User: The target is an anti-sigma factor antagonist. Its site places hydrophobic helix side chains beside serines and charged residues, so how can a binder cover the oily surface while satisfying the polar groups? The binder is a nanobody, numbered sequentially along its chain.

Target: MQVIESGVEDLNLAALEGRLDTATVPAVEQDLLALVKGKGLVLDLSGVRFVSSAGLRVLLKAAKAARAGGSGFAACGLQPAVHEVFEIGGFLQIIPTFATRGEAIAALR

Starting nanobody: QVQLQESGGGLVQAGGSLRLSCAASGNIGSIYDMGWYRQAPGKEREFVAAIDRNGYIEYADSVKGRFTISRDNAKNTVYLQMNSLKPEDTAVYYCASNAEIYWGQGTQVTVSS

Advisor: It has to match shape while replacing the hydrogen bonds those groups make with water. All structures and changes in binding here are predictions, not measurements. Each step is compared with the baseline, the best design so far.

User: What happens with I31L in CDR1 and Y56F in CDR2?

Advisor: Together they bring a large predicted loss. Binder Ile31 only grazes target Ile88, while Tyr56 hydrogen-bonds to the target's Arg19 and rests against its Phe50 and Ser52. Phenylalanine lacks the hydroxyl, but the variant has no reliable pose, and neither edit can be singled out.

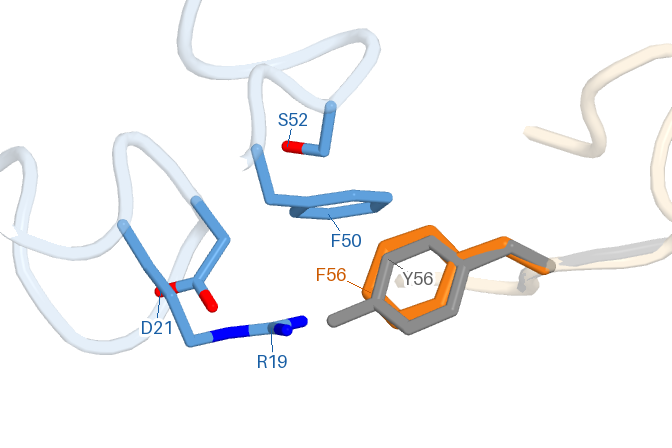
Y56F is overlaid on the baseline pose, with the old side chain gray, the new one orange, and target Arg19, Phe50 and Ser52 blue. The close-ups each come from a single predicted structure, whose polar contacts are dashed; the text goes by what most predictions agree on, which may be fewer bonds.

User: And N98D in CDR3?

Advisor: It is predicted to be very harmful. Binder Asn98 hydrogen-bonds to the backbone of target Gly89. The variant's placement is uncertain, but aspartate lacks the amide's donor group, which that bond may need.

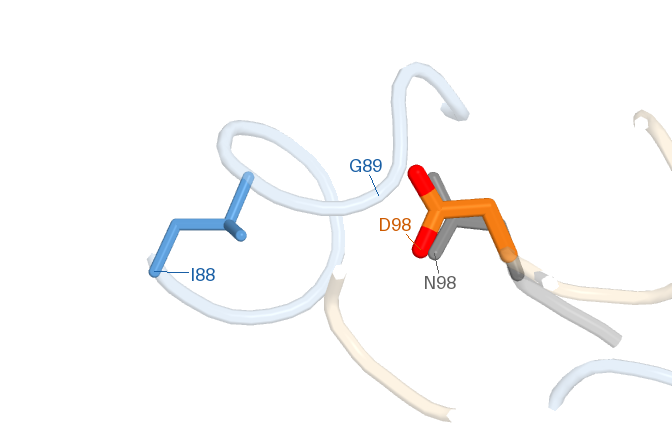
N98D is overlaid on the baseline pose near target Ile88 and Gly89.

User: What about E100Y, also in CDR3?

Advisor: The predicted loss is large. Binder Glu100 lies against target Arg57, and tyrosine yields no dependable pose. Removing an acid from this positively charged area may be the cost.

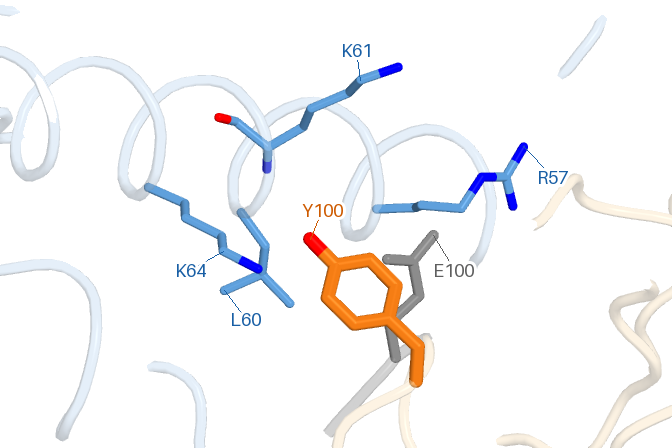
E100Y appears with target Arg57, Leu60 and Lys64.

User: How do D33N in CDR1 and A99Y in CDR3 fare together?

Advisor: They are predicted to be strongly harmful. Binder Asp33 hydrogen-bonds to target Ser53, and Ala99 sits against target Leu56 and Arg57. Tyrosine may crowd that space, though the variant cannot be placed reliably and this step does not separate the edits.

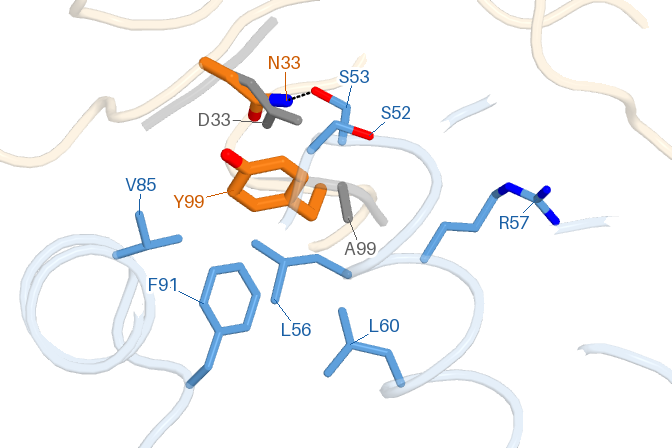
D33N and A99Y are shown with target Ser53, Leu56 and Arg57.

User: What does D52N in CDR2 do?

Advisor: It gives a large predicted loss and leaves the pose unresolved. Binder Asp52 only brushes target Ser53, so the contacts do not explain the result.

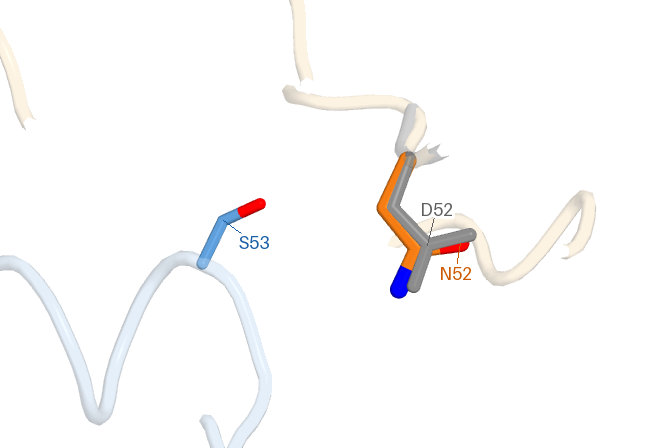
D52N is overlaid on the baseline pose beside target Ser53.

User: And Y56E?

Advisor: That is predicted to be harmless, with essentially no change, so the starting design remains the baseline. Binder Glu56 gives up tyrosine's contacts with target Arg19 and Phe50, instead hydrogen-bonding to Ser52, touching Thr22 and approaching the like-charged Asp21.

Elsewhere, binder Asp33 and Glu58 gain salt bridges to target Arg57, and binder Glu100 gains one to target Lys64. Meanwhile, binder Tyr37 leaves target Arg57, and Glu58 loses its hydrogen bonds to target Thr22. These exchanges may roughly cancel.

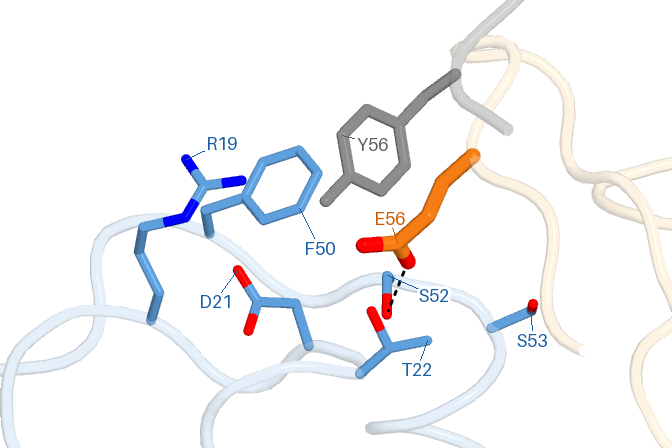
Y56E appears with target Arg19, Asp21, Thr22 and Ser52.

User: What about D33N alone?

Advisor: It is a predicted loss, though milder than with A99Y, suggesting that tyrosine adds harm of its own. The new pose is uncertain, but the hydrogen bond to target Ser53 may favor a charged acceptor over a neutral amide.

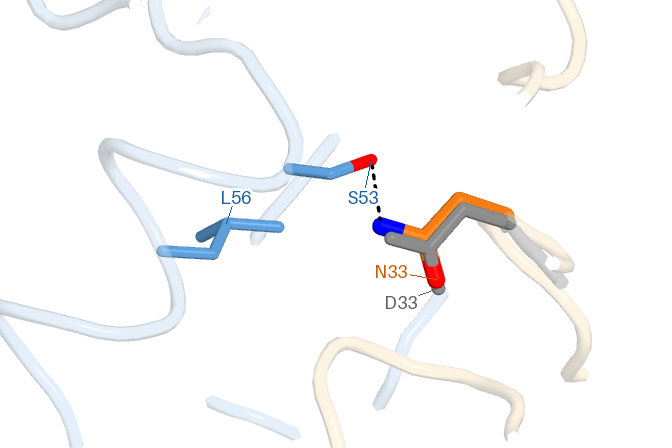
D33N is shown beside target Ser53 and Leu56.

User: How do A99V and I101L in CDR3 fare together?

Advisor: They give a predicted gain, and both enter the baseline. Binder Val99 keeps alanine's contacts with target Leu56 and Arg57 and also reaches Ser53, Leu60 and Phe91. Binder Leu101 retains isoleucine's contact with target Phe91 and adds Ile94, while binder Asp33 stops packing against target Ser53. Fuller burial of hydrophobic surface is a likely reason, though neither edit can be credited alone.

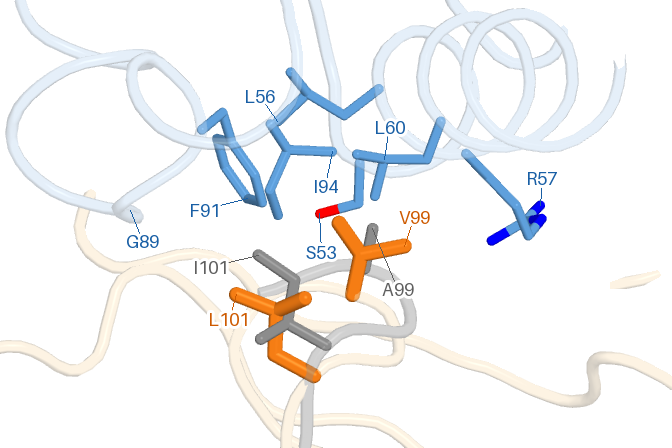
A99V and I101L appear with target Leu56, Leu60, Phe91 and Ile94.

User: What does E100D do?

Advisor: It is predicted to be helpful and is carried forward. Where binder Glu100 leans on target Arg57, Asp100 forms a salt bridge with target Lys64. The shorter side chain keeps the negative charge and may position it better for pairing.

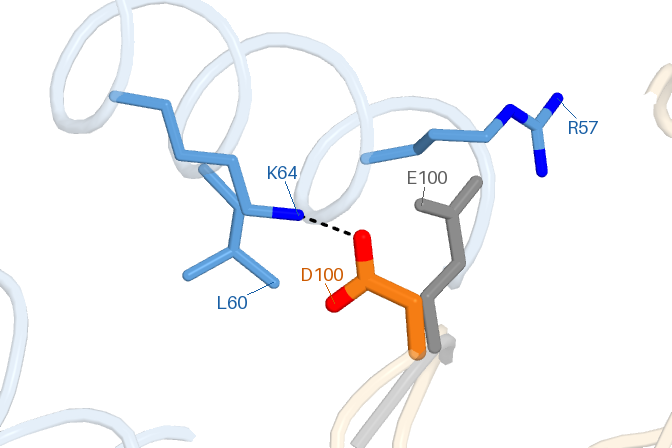
E100D is shown with target Arg57, Leu60 and Lys64.

User: And L101A?

Advisor: A large predicted loss follows. Binder Leu101 covers target Phe91 and Ile94, whereas alanine makes no lasting contact. Binder Asn98 also loses its hold on target Gly89 and Phe91, although Tyr56 gains contact with target Asp21. Leucine's reach may help seat the surrounding loop.

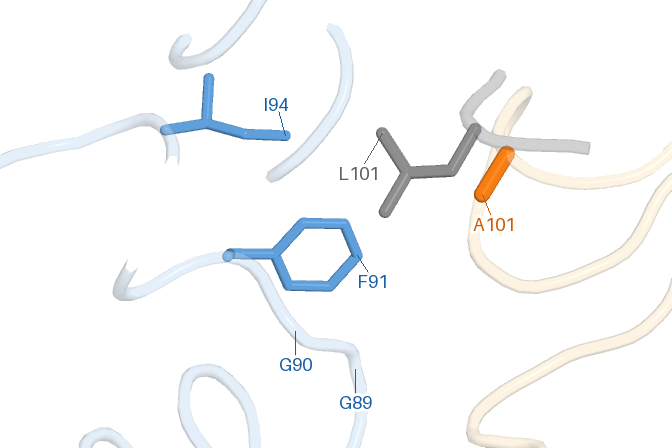
L101A appears with target Gly89, Phe91 and Ile94.

User: What about V99P?

Advisor: Proline is predicted to be very harmful. In the baseline, binder Val99 nestles among target Leu56, Arg57, Leu60 and Phe91. No trustworthy pose emerges with proline, whose constrained backbone and missing amide hydrogen may distort CDR3.

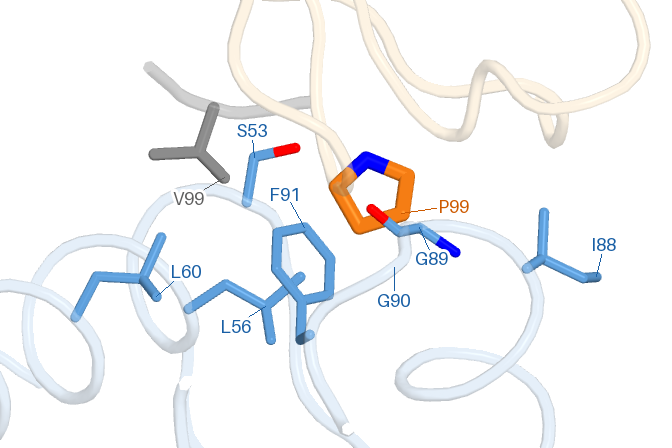
V99P is overlaid on the baseline pose near target Leu56, Leu60 and Phe91.

User: What happens with E58M in CDR2 and L101P?

Advisor: The pair brings a large predicted loss. Binder Glu58 hydrogen-bonds to target Thr22 and Ser52, and to the backbone at Thr22 and Ala54. Methionine is poorly suited to that network, and proline may forfeit leucine's packing against target Phe91 and Ile94. The pose is unresolved, and either edit could be responsible.

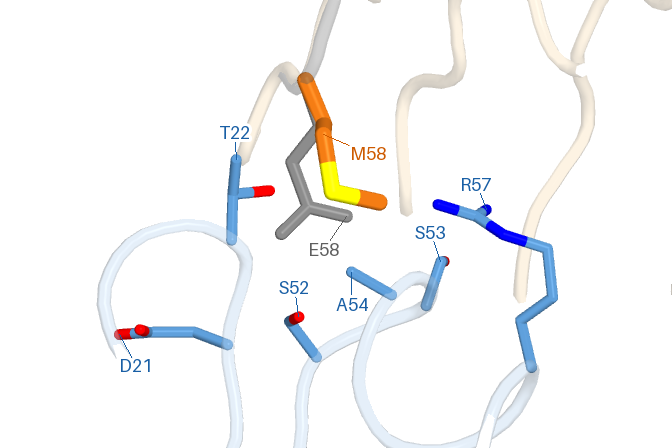
E58M is overlaid on the baseline pose near target Thr22, Ser52 and Ala54.

User: And V99F?

Advisor: It is predicted to be strongly harmful. The variant cannot be placed with confidence, but the space valine occupies between target Leu56, Arg57, Leu60 and Phe91 may be too small for an aromatic ring.

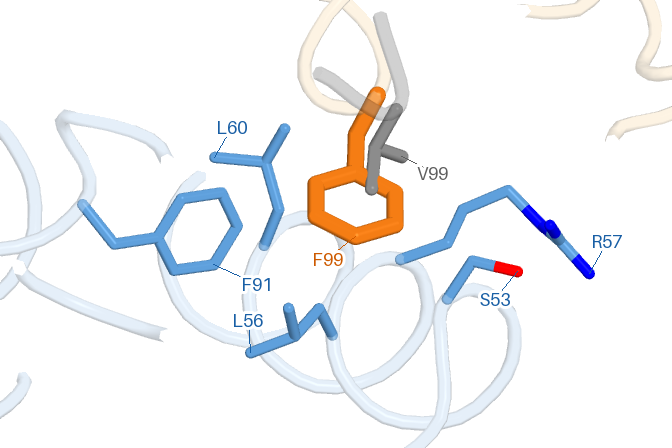
V99F is shown among target Leu56, Arg57, Leu60 and Phe91.

User: How does E58N fare?

Advisor: The predicted loss is large. Binder Asn58 touches target Ala54 but keeps none of glutamate's hydrogen bonds, probably because it is shorter and uncharged. Binder Tyr32 gains packing against target Ser52 and Ser53, and Asp33 trades its hydrogen bond to that Ser53 for simple contact. Binder Tyr37 and Arg53 lose target Arg57 and Ile88, respectively, suggesting a wider shift.

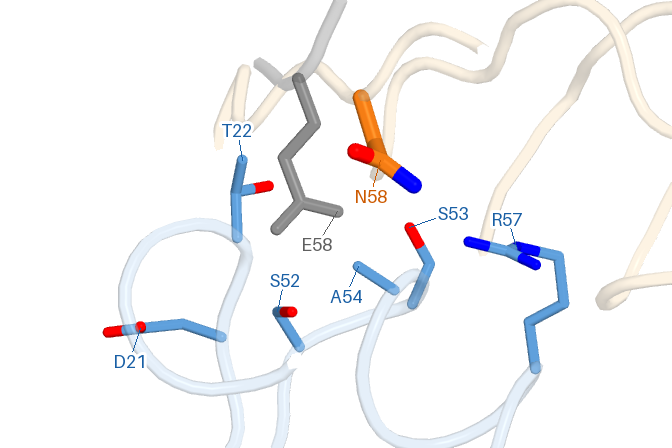
E58N appears with target Thr22, Ser52 and Ala54.

User: What about Y32W in CDR1?

Advisor: This is a predicted gain, and it joins the baseline. Binder Trp32 keeps tyrosine's contacts with target Leu56 and Val85 and extends to Ile88 and Phe91. The broader indole ring plausibly covers more of this hydrophobic patch.

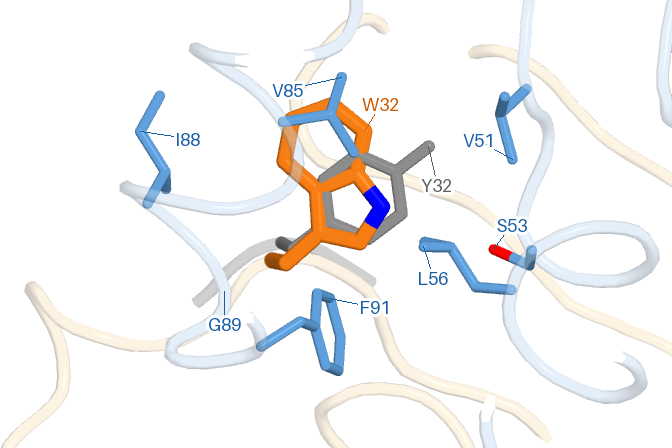
Y32W is shown with target Leu56, Val85, Ile88 and Phe91.

User: And E58Y with N98L?

Advisor: Together they are predicted to be very harmful. Binder Glu58 hydrogen-bonds to target Thr22, Ser52 and Ala54, while Asn98 bonds to target Gly89 and touches Phe91. Tyrosine is bulky and neutral, and leucine's side chain cannot hydrogen-bond, so either could disrupt these contacts. No reliable pose shows which.

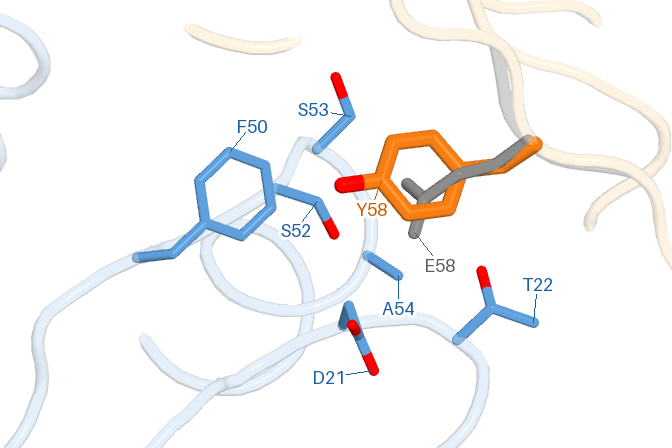
E58Y is overlaid on the baseline pose near target Thr22, Ser52 and Ala54.

User: What does R53T in CDR2 do?

Advisor: It produces a large predicted loss. Binder Arg53 lies against target Ile88, whereas threonine, perhaps too short, finds no stable partner. Binder Glu58 also loses hydrogen bonds to target Ser52 and the backbone of Thr22 and Ala54, while gaining a salt bridge to target Arg57. Binder Trp32 and Asp33 settle against target Ser53.

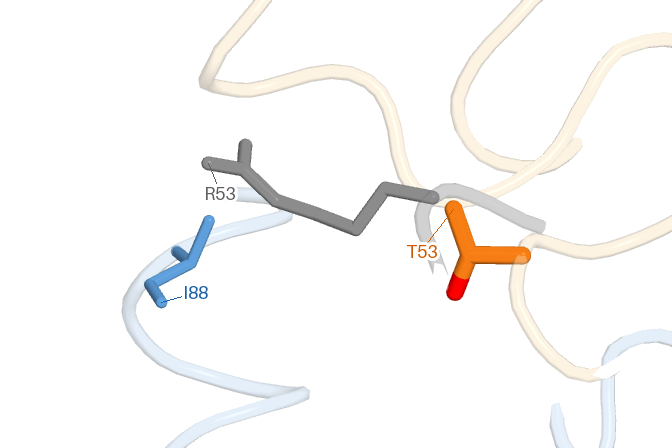
R53T appears beside target Ile88.

User: And V99Y?

Advisor: That is predicted to be strongly harmful. Valine's fit against target Leu56, Arg57, Leu60 and Phe91 gives way to an uncertain pose. As with phenylalanine, excess bulk is the likely cause.

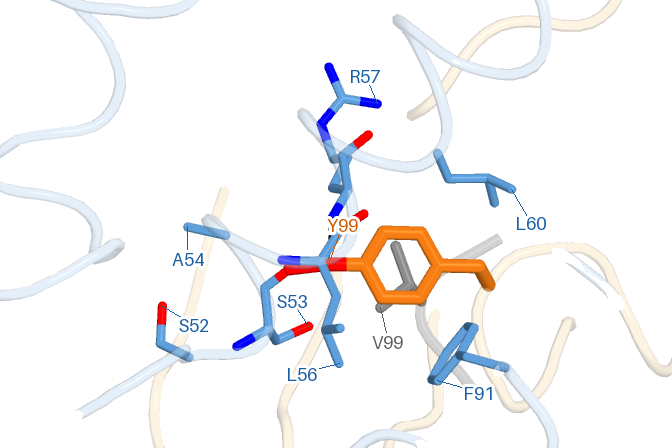
V99Y is shown among target Leu56, Arg57, Leu60 and Phe91.

User: Which design is best overall?

Advisor: The one carrying Y32W, A99V, E100D and I101L. It shows a large predicted gain over the start, with moderate confidence in its modelled interface.

Final nanobody: QVQLQESGGGLVQAGGSLRLSCAASGNIGSIWDMGWYRQAPGKEREFVAAIDRNGYIEYADSVKGRFTISRDNAKNTVYLQMNSLKPEDTAVYYCASNVDLYWGQGTQVTVSS

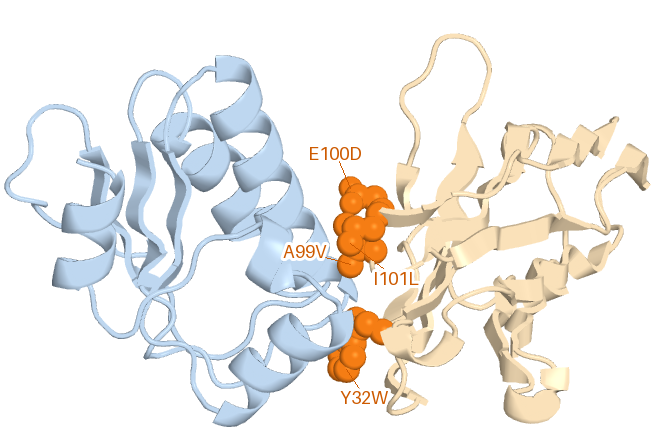
The final complex shows the target in pale blue and the binder in pale orange, with edited side chains as orange spheres.

User: What does this target want from a binder?

Advisor: The predictions favor hydrophobic side chains sized to the surface around target Leu56 and Phe91. On the binder, that means a broad aromatic at Trp32, a compact branched residue at Val99, and the reach of Leu101 toward target Ile94. The binder's long Arg53 covers target Ile88, while its framework Tyr37 and Phe47 rest against target Arg57.

Around that patch, they favor specific polar partners: binder Glu58 for target Thr22, Ser52 and Ala54, Asp33 for target Ser53, the amide of Asn98 for the target's Gly89 backbone, and the short acid Asp100 for target Lys64. Binder position 56 accepts tyrosine or glutamate, at least in the starting design.

They disfavor aromatics or proline at binder position 99, tyrosine at 100, aspartate at 98, and cutting Arg53 back to threonine or Leu101 to alanine. Even a modest-looking change to asparagine at binder Asp33, Asp52 or Glu58 is predicted to be harmful.